# Substitutions in a minibinder against a HIRAN domain-containing protein

The target was a HIRAN domain-containing protein from Roseobacteraceae.

Target sequence: MQVLIYKTSLLRLEVNLCRDAIYLGDPLQLVQEGSDDVAAFVKLPSRLPFGIGKARKVRAGYLENHAKKLIVPALAKGGQLRVRIVEIQAGHLNSEGIDMISISVWGDPADIIPTVPLGRIVSPTVA

Starting binder sequence: DSAKLLAEIKELYQEVKSLLFTVINSDGGDEEVRKIGKAFHEVIKKDLSPDSPPVRKQQKRALKKLKKLLKKLKKIAANQ

The two are predicted to dock like this:
Amino acid sequence: MQVLIYKTSLLRLEVNLCRDAIYLGDPLQLVQEGSDDVAAFVKLPSRLPFGIGKARKVRAGYLENHAKKLIVPALAKGGQLRVRIVEIQAGHLNSEGIDMISISVWGDPADIIPTVPLGRIVSPTVA
Amino acid sequence: DSAKLLAEIKELYQEVKSLLFTVINSDGGDEEVRKIGKAFHEVIKKDLSPDSPPVRKQQKRALKKLKKLLKKLKKIAANQ
Repeated sequence: MQVLIYKTSLLRLEVNLCRDAIYLGDPLQLVQEGSDDVAAFVKLPSRLPFGIGKARKVRAGYLENHAKKLIVPALAKGGQLRVRIVEIQAGHLNSEGIDMISISVWGDPADIIPTVPLGRIVSPTVA
Repeated sequence: DSAKLLAEIKELYQEVKSLLFTVINSDGGDEEVRKIGKAFHEVIKKDLSPDSPPVRKQQKRALKKLKKLLKKLKKIAANQ
């Protein structure tokens, strides 16, 4: 396995960094939802009292477009991916005032560049 | 005084975050690294909570915990 995406932010977060048990190094599962989105899911502990119930799989957010386009081929082939939270920025501790989660994606490069040697990863554009 | 402690905490916070990023993205990421990631986030949630007034005791406690985590991370990174 090699790094396919060194760091990408999740969009449209559906978790709360101050309330949910989400930590650096936590694994995520990427799931294609419909034709347009790749969602990232994290396991959270059960909310039921007395330890009743199973860990919940909760959508944390969605891949950015560039990451989505890169990863969709690997998802379509059922390729193995290793996905980890690599950065968390709590809104009350950063200048932007918003929660941020970033992930890394590891996998087999052959799963994302299947056929043409002319295909290459272009450096990200600075915003 | 309290502003100086907060600035020092923010510096350590960035340092721990950066090193965690590096270590998690190495081939050697393991359960010890995940425990450190959990402890790091608990400092943010509990010792540096937005719901509590920032007092010098809480700032000193957070500083001590961040220094301990940084020391552990440096040891892990040196062994990779």

Every structure and outcome described here came from a computational prediction of the interface, and none was measured in an experiment.

## F21R

The substitution F21R, in the binder's first helix, was disfavored by the calculation. In the starting design, which served as the parent sequence, F21 lay against target residues Y6, K7 and V86. With arginine there, the mutant could not be placed on the target with confidence. A flexible, charged side chain probably made a poor replacement for a flat ring on this largely nonpolar patch, especially beside the positive charge of K7.

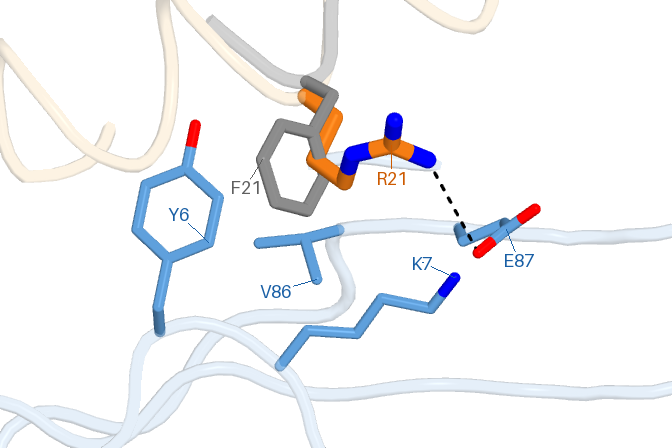
The F21R substitution is shown with the old side chain in gray, the new one in orange, and target residues Y6, K7, V86 and E87 in blue. Throughout, dashed lines are the polar contacts of just the one model drawn; a bond that most other predictions lack is treated as absent in the text.

## N25F

With N25F, one turn farther along the first helix, predicted binding was stronger. The asparagine had made a hydrogen bond to target S104, whereas the phenylalanine nestled among target V3, Y6, S104 and W106. Covering these mostly aromatic and aliphatic neighbors was apparently worth more than the polar bond.

Elsewhere, binder Y13 and R34 gained hydrogen bonds to the backbone of target A90 and G25, respectively, and binder K17 gained one to target Q89. Binder I24 lost contact with target G25. This mutant became the parent sequence.

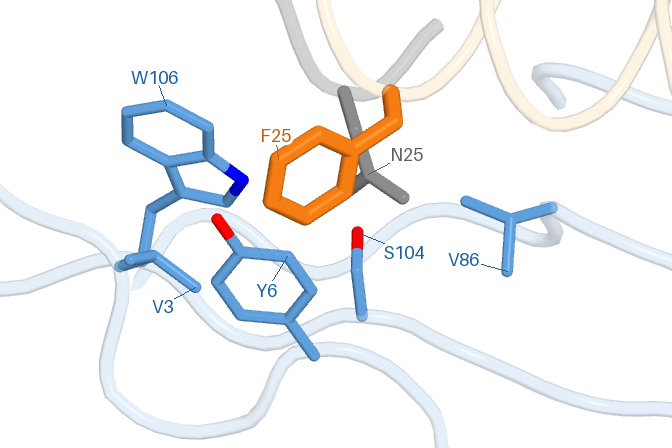
The N25F substitution is shown with target residues V3, Y6, V86, S104 and W106.

## F21M

The first-helix substitution F21M was strongly disfavored by the calculation. The parent's phenylalanine rested on target K7 and V86, but the methionine mutant yielded no reliable binding geometry. Since methionine is also nonpolar, hydrophobicity alone seemed insufficient here, and the rigid shape of the ring may have mattered. F21 was retained.

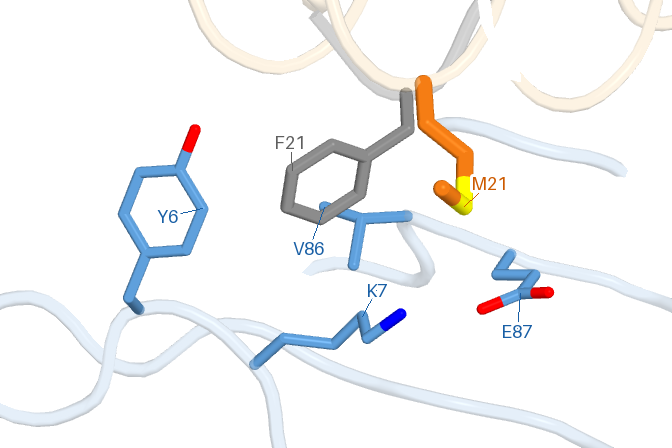
The F21M substitution is shown with target residues Y6, K7, V86 and E87.

## E42K

Predicted binding was weaker with E42K, a charge reversal in the binder's second helix. The glutamate had formed a hydrogen bond with target Y23, which the lysine only grazed. Binder K17 also lost its bond to target Q89, although binder I24 regained contact with target G25. A carboxylate is a good acceptor for a tyrosine hydroxyl, and its removal may have contributed to the decline. The parent sequence was kept.

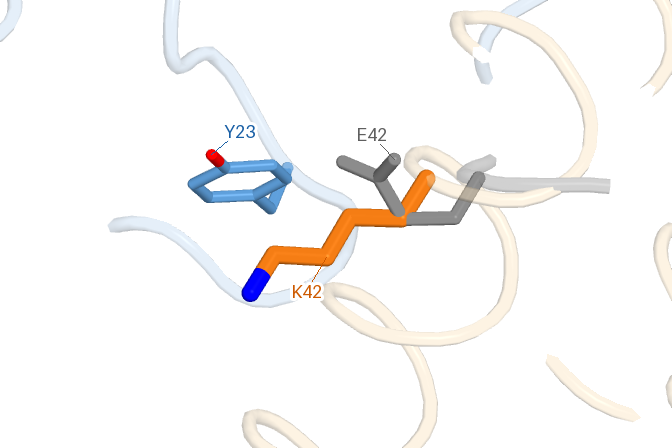
The E42K substitution is shown with target residue Y23.

## F25P

The calculation disfavored F25P, at the end of the first helix. Proline kept no persistent contact with the target, giving up the phenylalanine's fit against target V3, Y6, S104 and W106. Proline also lacks the amide hydrogen used in helical hydrogen bonding, so backbone strain could have added to the cost of the missing ring. The substitution was discarded.

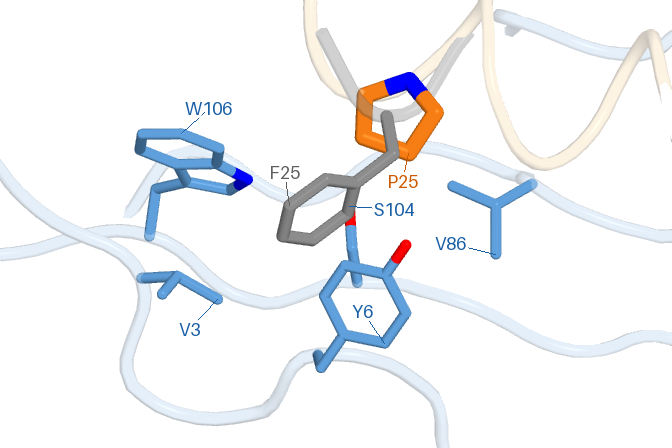
The F25P substitution is shown with target residues V3, Y6, V86, S104 and W106.

## F25A

F25A, at the same binder position, gave weaker predicted binding. The parent's ring had covered target V3, Y6, S104 and W106, and without it the modelled placement of the binder became uncertain. Alanine is well suited to helices, so this result pointed to the loss of the large side chain as a sufficient cause, with no need to invoke backbone strain. F25 stayed.

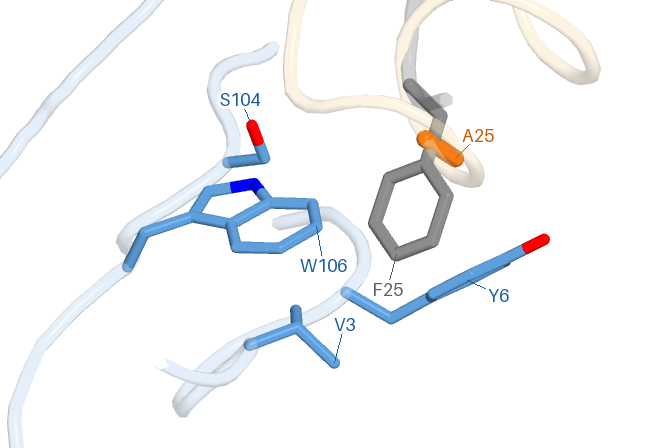
The F25A substitution is shown with target residues V3, Y6, S104 and W106.

## P50A

In the loop after the binder's second helix, P50A was disfavored by the calculation. Proline had touched target C18 and H92, while alanine reached only H92. The smaller side chain may have left this edge of the interface less well covered, or the loop may have become looser. The contacts could not distinguish these explanations, and the parent sequence was unchanged.

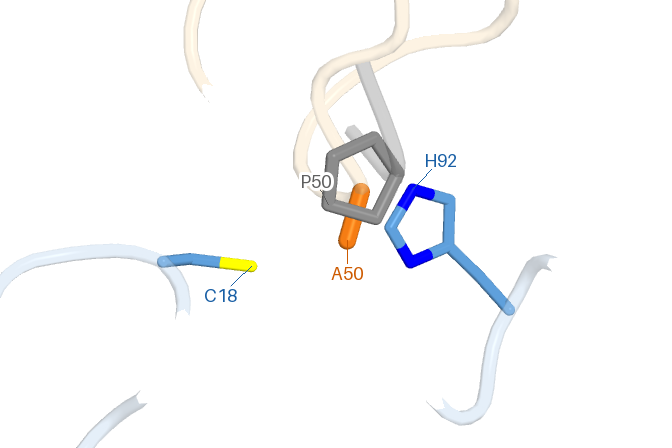
The P50A substitution is shown with target residues C18 and H92.

## H41Q

Predicted binding was much stronger with H41Q, in the second helix. Histidine had made a hydrogen bond to the backbone of target L17 and leaned against target L17, Y23 and I88. Glutamine instead bonded to the backbone of target I22 and L24, while lying alongside Y23 and L24.

A glutamine amide can donate and accept hydrogen bonds at once, which probably let it pair with the exposed backbone of this target loop. The gain came even though binder E42 lost its bond to target Y23, showing that this bond was dispensable in the new arrangement. The mutant, carrying N25F and H41Q, became the parent sequence.

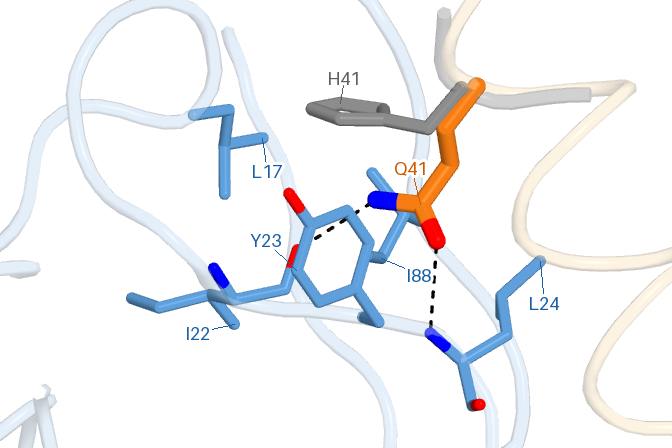
The H41Q substitution is shown with target residues L17, I22, Y23, L24 and I88.

## K17G

K17G, in the middle of the first helix, weakened predicted binding. The lysine had stretched along target E87 and formed a hydrogen bond with target Q89. Glycine offered no lasting contact, and binder Q41 also slipped away from the side of target L24. The loss of a long, positive side chain beside an acidic residue was a likely cause, although glycine's tendency to destabilize helices could have contributed. K17 was retained.

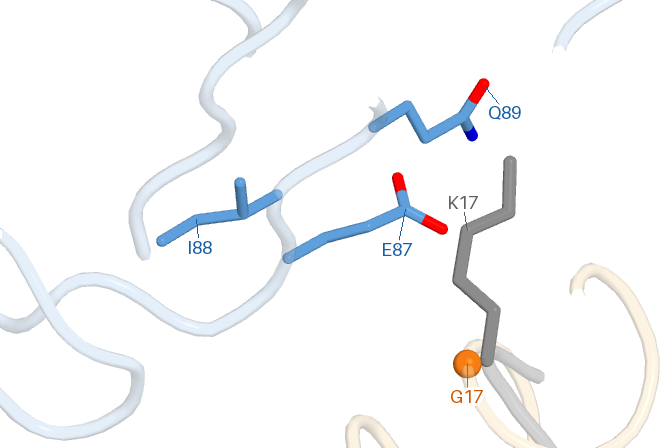
The K17G substitution is shown with target residues E87, I88 and Q89.

## Q41M

The second-helix substitution Q41M was disfavored by the calculation. Methionine lay against target Y23 and I88 but could not reproduce the glutamine's hydrogen bonds to the backbone of target I22 and L24. Binder F40 gained contact with target L24 and binder E42 recovered its bond to target Y23, while binder K17 lost its bond to target Q89.

Because methionine and glutamine are similar in length, the comparison suggested that the amide itself was the valuable feature. The parent sequence kept Q41.

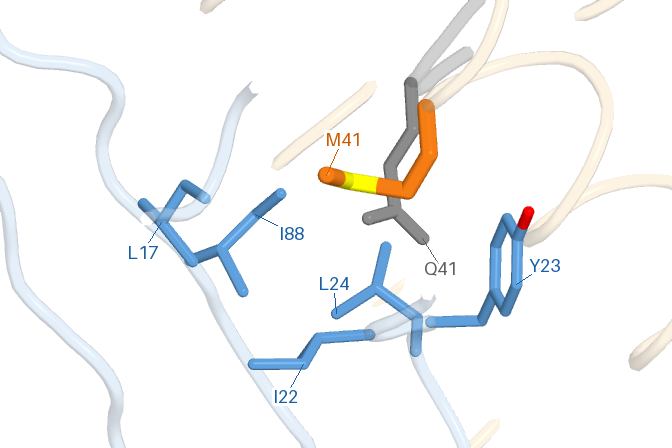
The Q41M substitution is shown with target residues L17, I22, Y23, L24 and I88.

## F21Y

With F21Y, which added a hydroxyl to the ring in the first helix, predicted binding was weaker. Tyrosine preserved the contacts with target K7 and V86, but a hydrogen bond to the backbone of target Y6 replaced the phenylalanine's nonpolar contact with that residue. Binder Y13 and E42 gained bonds to the target's I88 backbone and Y23, respectively, and binder R34 moved away from the similarly charged target R84.

These seemingly helpful changes did not explain the outcome. The hydroxyl may have been costly to strip of water, or may have nudged the ring out of position. F21 remained.

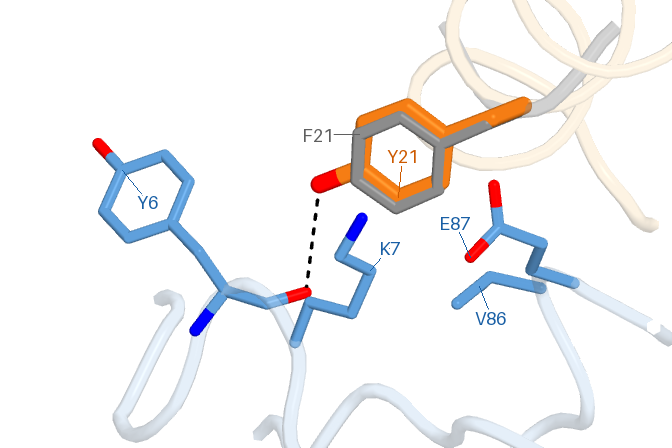
The F21Y substitution is shown with target residues Y6, K7, V86 and E87.

## F25H

The calculation disfavored F25H, in the first helix. Histidine touched target Y6 and bonded to its backbone, but no longer engaged target V3, S104 or W106. A salt bridge appeared between binder D51 and target R19, and binder Q41 lost its side-on contact with target L24. As with the original asparagine, a polar bond seemed a poor exchange for broad nonpolar coverage. The mutant was not carried forward.

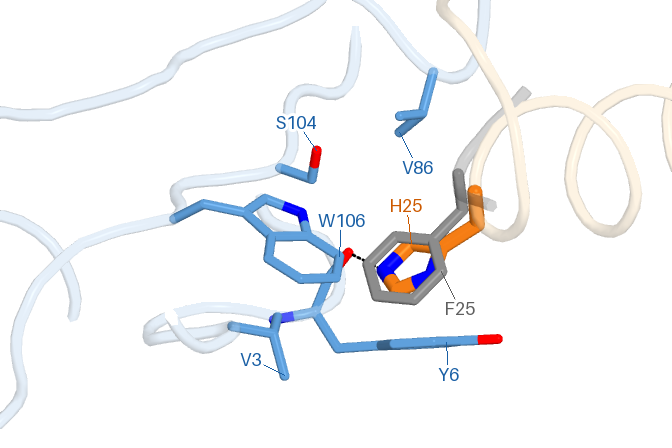
The F25H substitution is shown with target residues V3, Y6, V86, S104 and W106.

## I24H

Predicted binding was far weaker with I24H, also in the first helix. Isoleucine had fitted against target L24 and V86, whereas histidine merely brushed target G25, I85 and V86. Binder R34 also lost its backbone hydrogen bond and other contact with target G25, along with its salt bridge to target D26. New interactions of binder Y13 with the target's I88 backbone and binder D51 with target R19 did not compensate.

A flat, polar ring probably fitted badly between the target's aliphatic side chains and disturbed the neighboring contacts. I24 was kept.

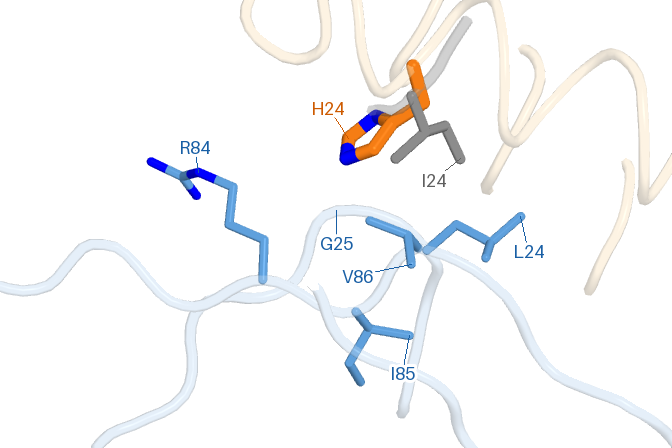
The I24H substitution is shown with target residues L24, G25, R84, I85 and V86.

## K17E

K17E, a charge reversal in the first helix, was heavily disfavored by the calculation. The glutamate still lay against target E87 and Q89, but it lacked the lysine's hydrogen bond to Q89 and placed a negative charge beside E87. Binder Q41 also lost its bonds to the backbone of target I22 and L24, despite new contacts of binder Y13 and Q41 with target I88 and of binder F40 with target L24.

Charge repulsion may have shifted the binder enough to break those bonds, which would explain why reversing the charge cost more than removing the side chain. The parent sequence stood.

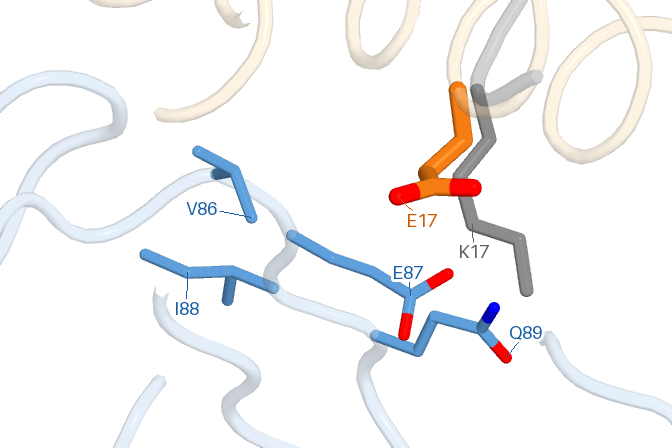
The K17E substitution is shown with target residues V86, E87, I88 and Q89.

## F21L

The first-helix substitution F21L made predicted binding much weaker. In place of the parent's fit against target Y6, K7 and V86, the calculation found no dependable arrangement of the complex. Like methionine, leucine was nonpolar but presumably could not reproduce the ring's flat face. The structures did not reveal why both fared worse than arginine, which had been tried in a different parent sequence. F21 was again retained.

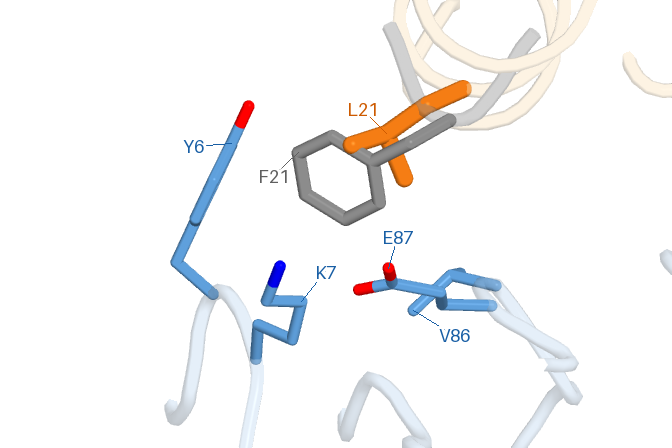
The F21L substitution is shown with target residues Y6, K7, V86 and E87.

## K45F

K45F, toward the end of the second helix, was favored by the calculation. Lysine had touched only target C18, while phenylalanine settled among target L17, C18, I88, A90, H92 and D99. The ring appeared to fill a partly hydrophobic recess that lysine had left largely unused.

Binder I44 gained contact with target A90, and binder S26 with target W106. Binder K17 traded its hydrogen bond to target Q89 for a simple contact, and binder Q41 no longer lay against the side of target L24. This mutant became the parent sequence.

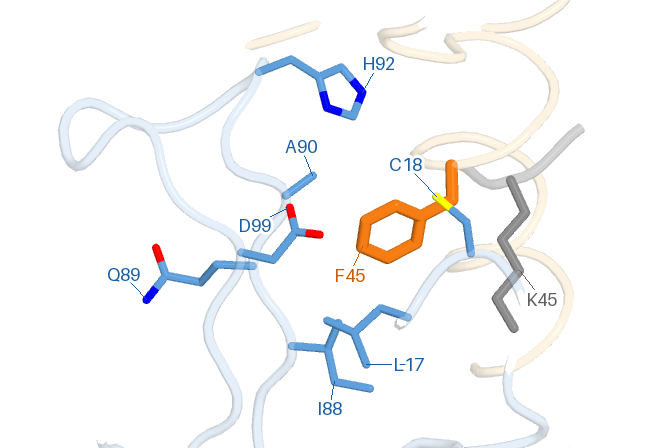
The K45F substitution is shown with target residues L17, C18, I88, Q89, A90, H92 and D99.

## P50R

With P50R, in the loop after the second helix, predicted binding was essentially unchanged. Arginine kept the proline's contact with target H92 and added a salt bridge to target D99. Exposed salt bridges often yield little, because water already solvates both charges well. Proline was evidently not indispensable in this parent sequence, but arginine offered no advantage and was not adopted.

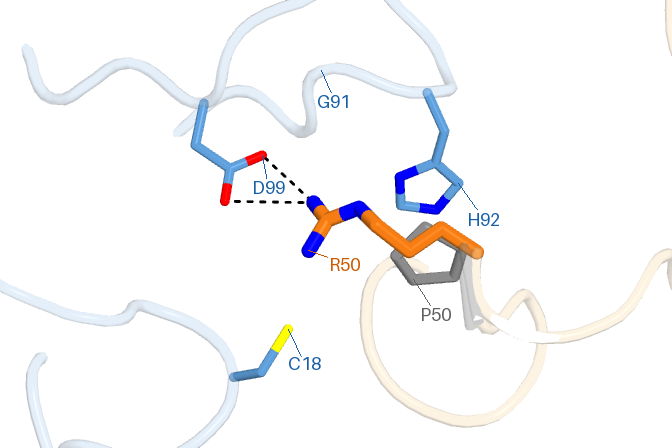
The P50R substitution is shown with target residues C18, G91, H92 and D99.

## D27Q

D27Q, in the loop between the first two helices, was neither favored nor disfavored by the calculation. Aspartate had only skimmed target R84, and glutamine made no consistent contact. Binder Q41 regained contact with target L24, while binder S26 and I44 lost theirs with target W106 and A90, respectively. The position appeared peripheral, and the parent sequence was kept.

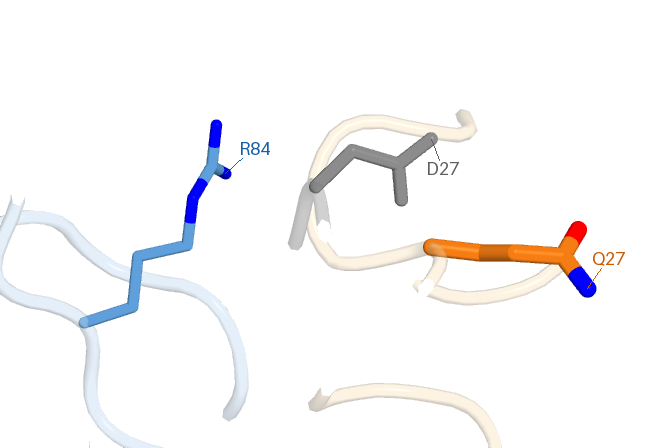
The D27Q substitution is shown with target residue R84.

## The resulting design and the target's preferences

The best design combined N25F, H41Q and K45F. Its predicted binding was much stronger than that of the starting sequence, and its interface was modelled with confidence.

Final binder sequence: DSAKLLAEIKELYQEVKSLLFTVIFSDGGDEEVRKIGKAFQEVIFKDLSPDSPPVRKQQKRALKKLKKLLKKLKKIAANQ

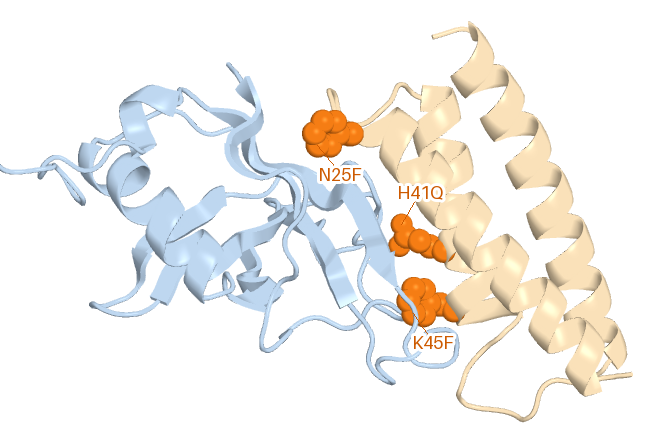
The whole final complex is shown with the target in pale blue, the binder in pale orange, and the side chains that differ from the start as orange spheres.

The predictions favored phenylalanine at binder position 21 against target K7 and V86, at position 25 among target V3, Y6, S104 and W106, and at position 45 beside target L17, C18, I88 and A90. They also favored a branched aliphatic residue at position 24 against target L24 and V86. The polar needs were specific: a glutamine amide at binder position 41 to pair with the backbone of target I22 and L24, and a long, positive side chain at position 17 beside target E87. Binder Y13, R34 and I44 added supporting contacts but were never substituted.

The calculation disfavored every replacement tried for F21 and F25, a polar ring at position 24, methionine at 41, glycine or especially glutamate at 17, lysine at 42 and alanine at 50. Overall, the predictions favored close nonpolar fit and well-placed backbone hydrogen bonds, and gave little reward for an extra salt bridge at the rim.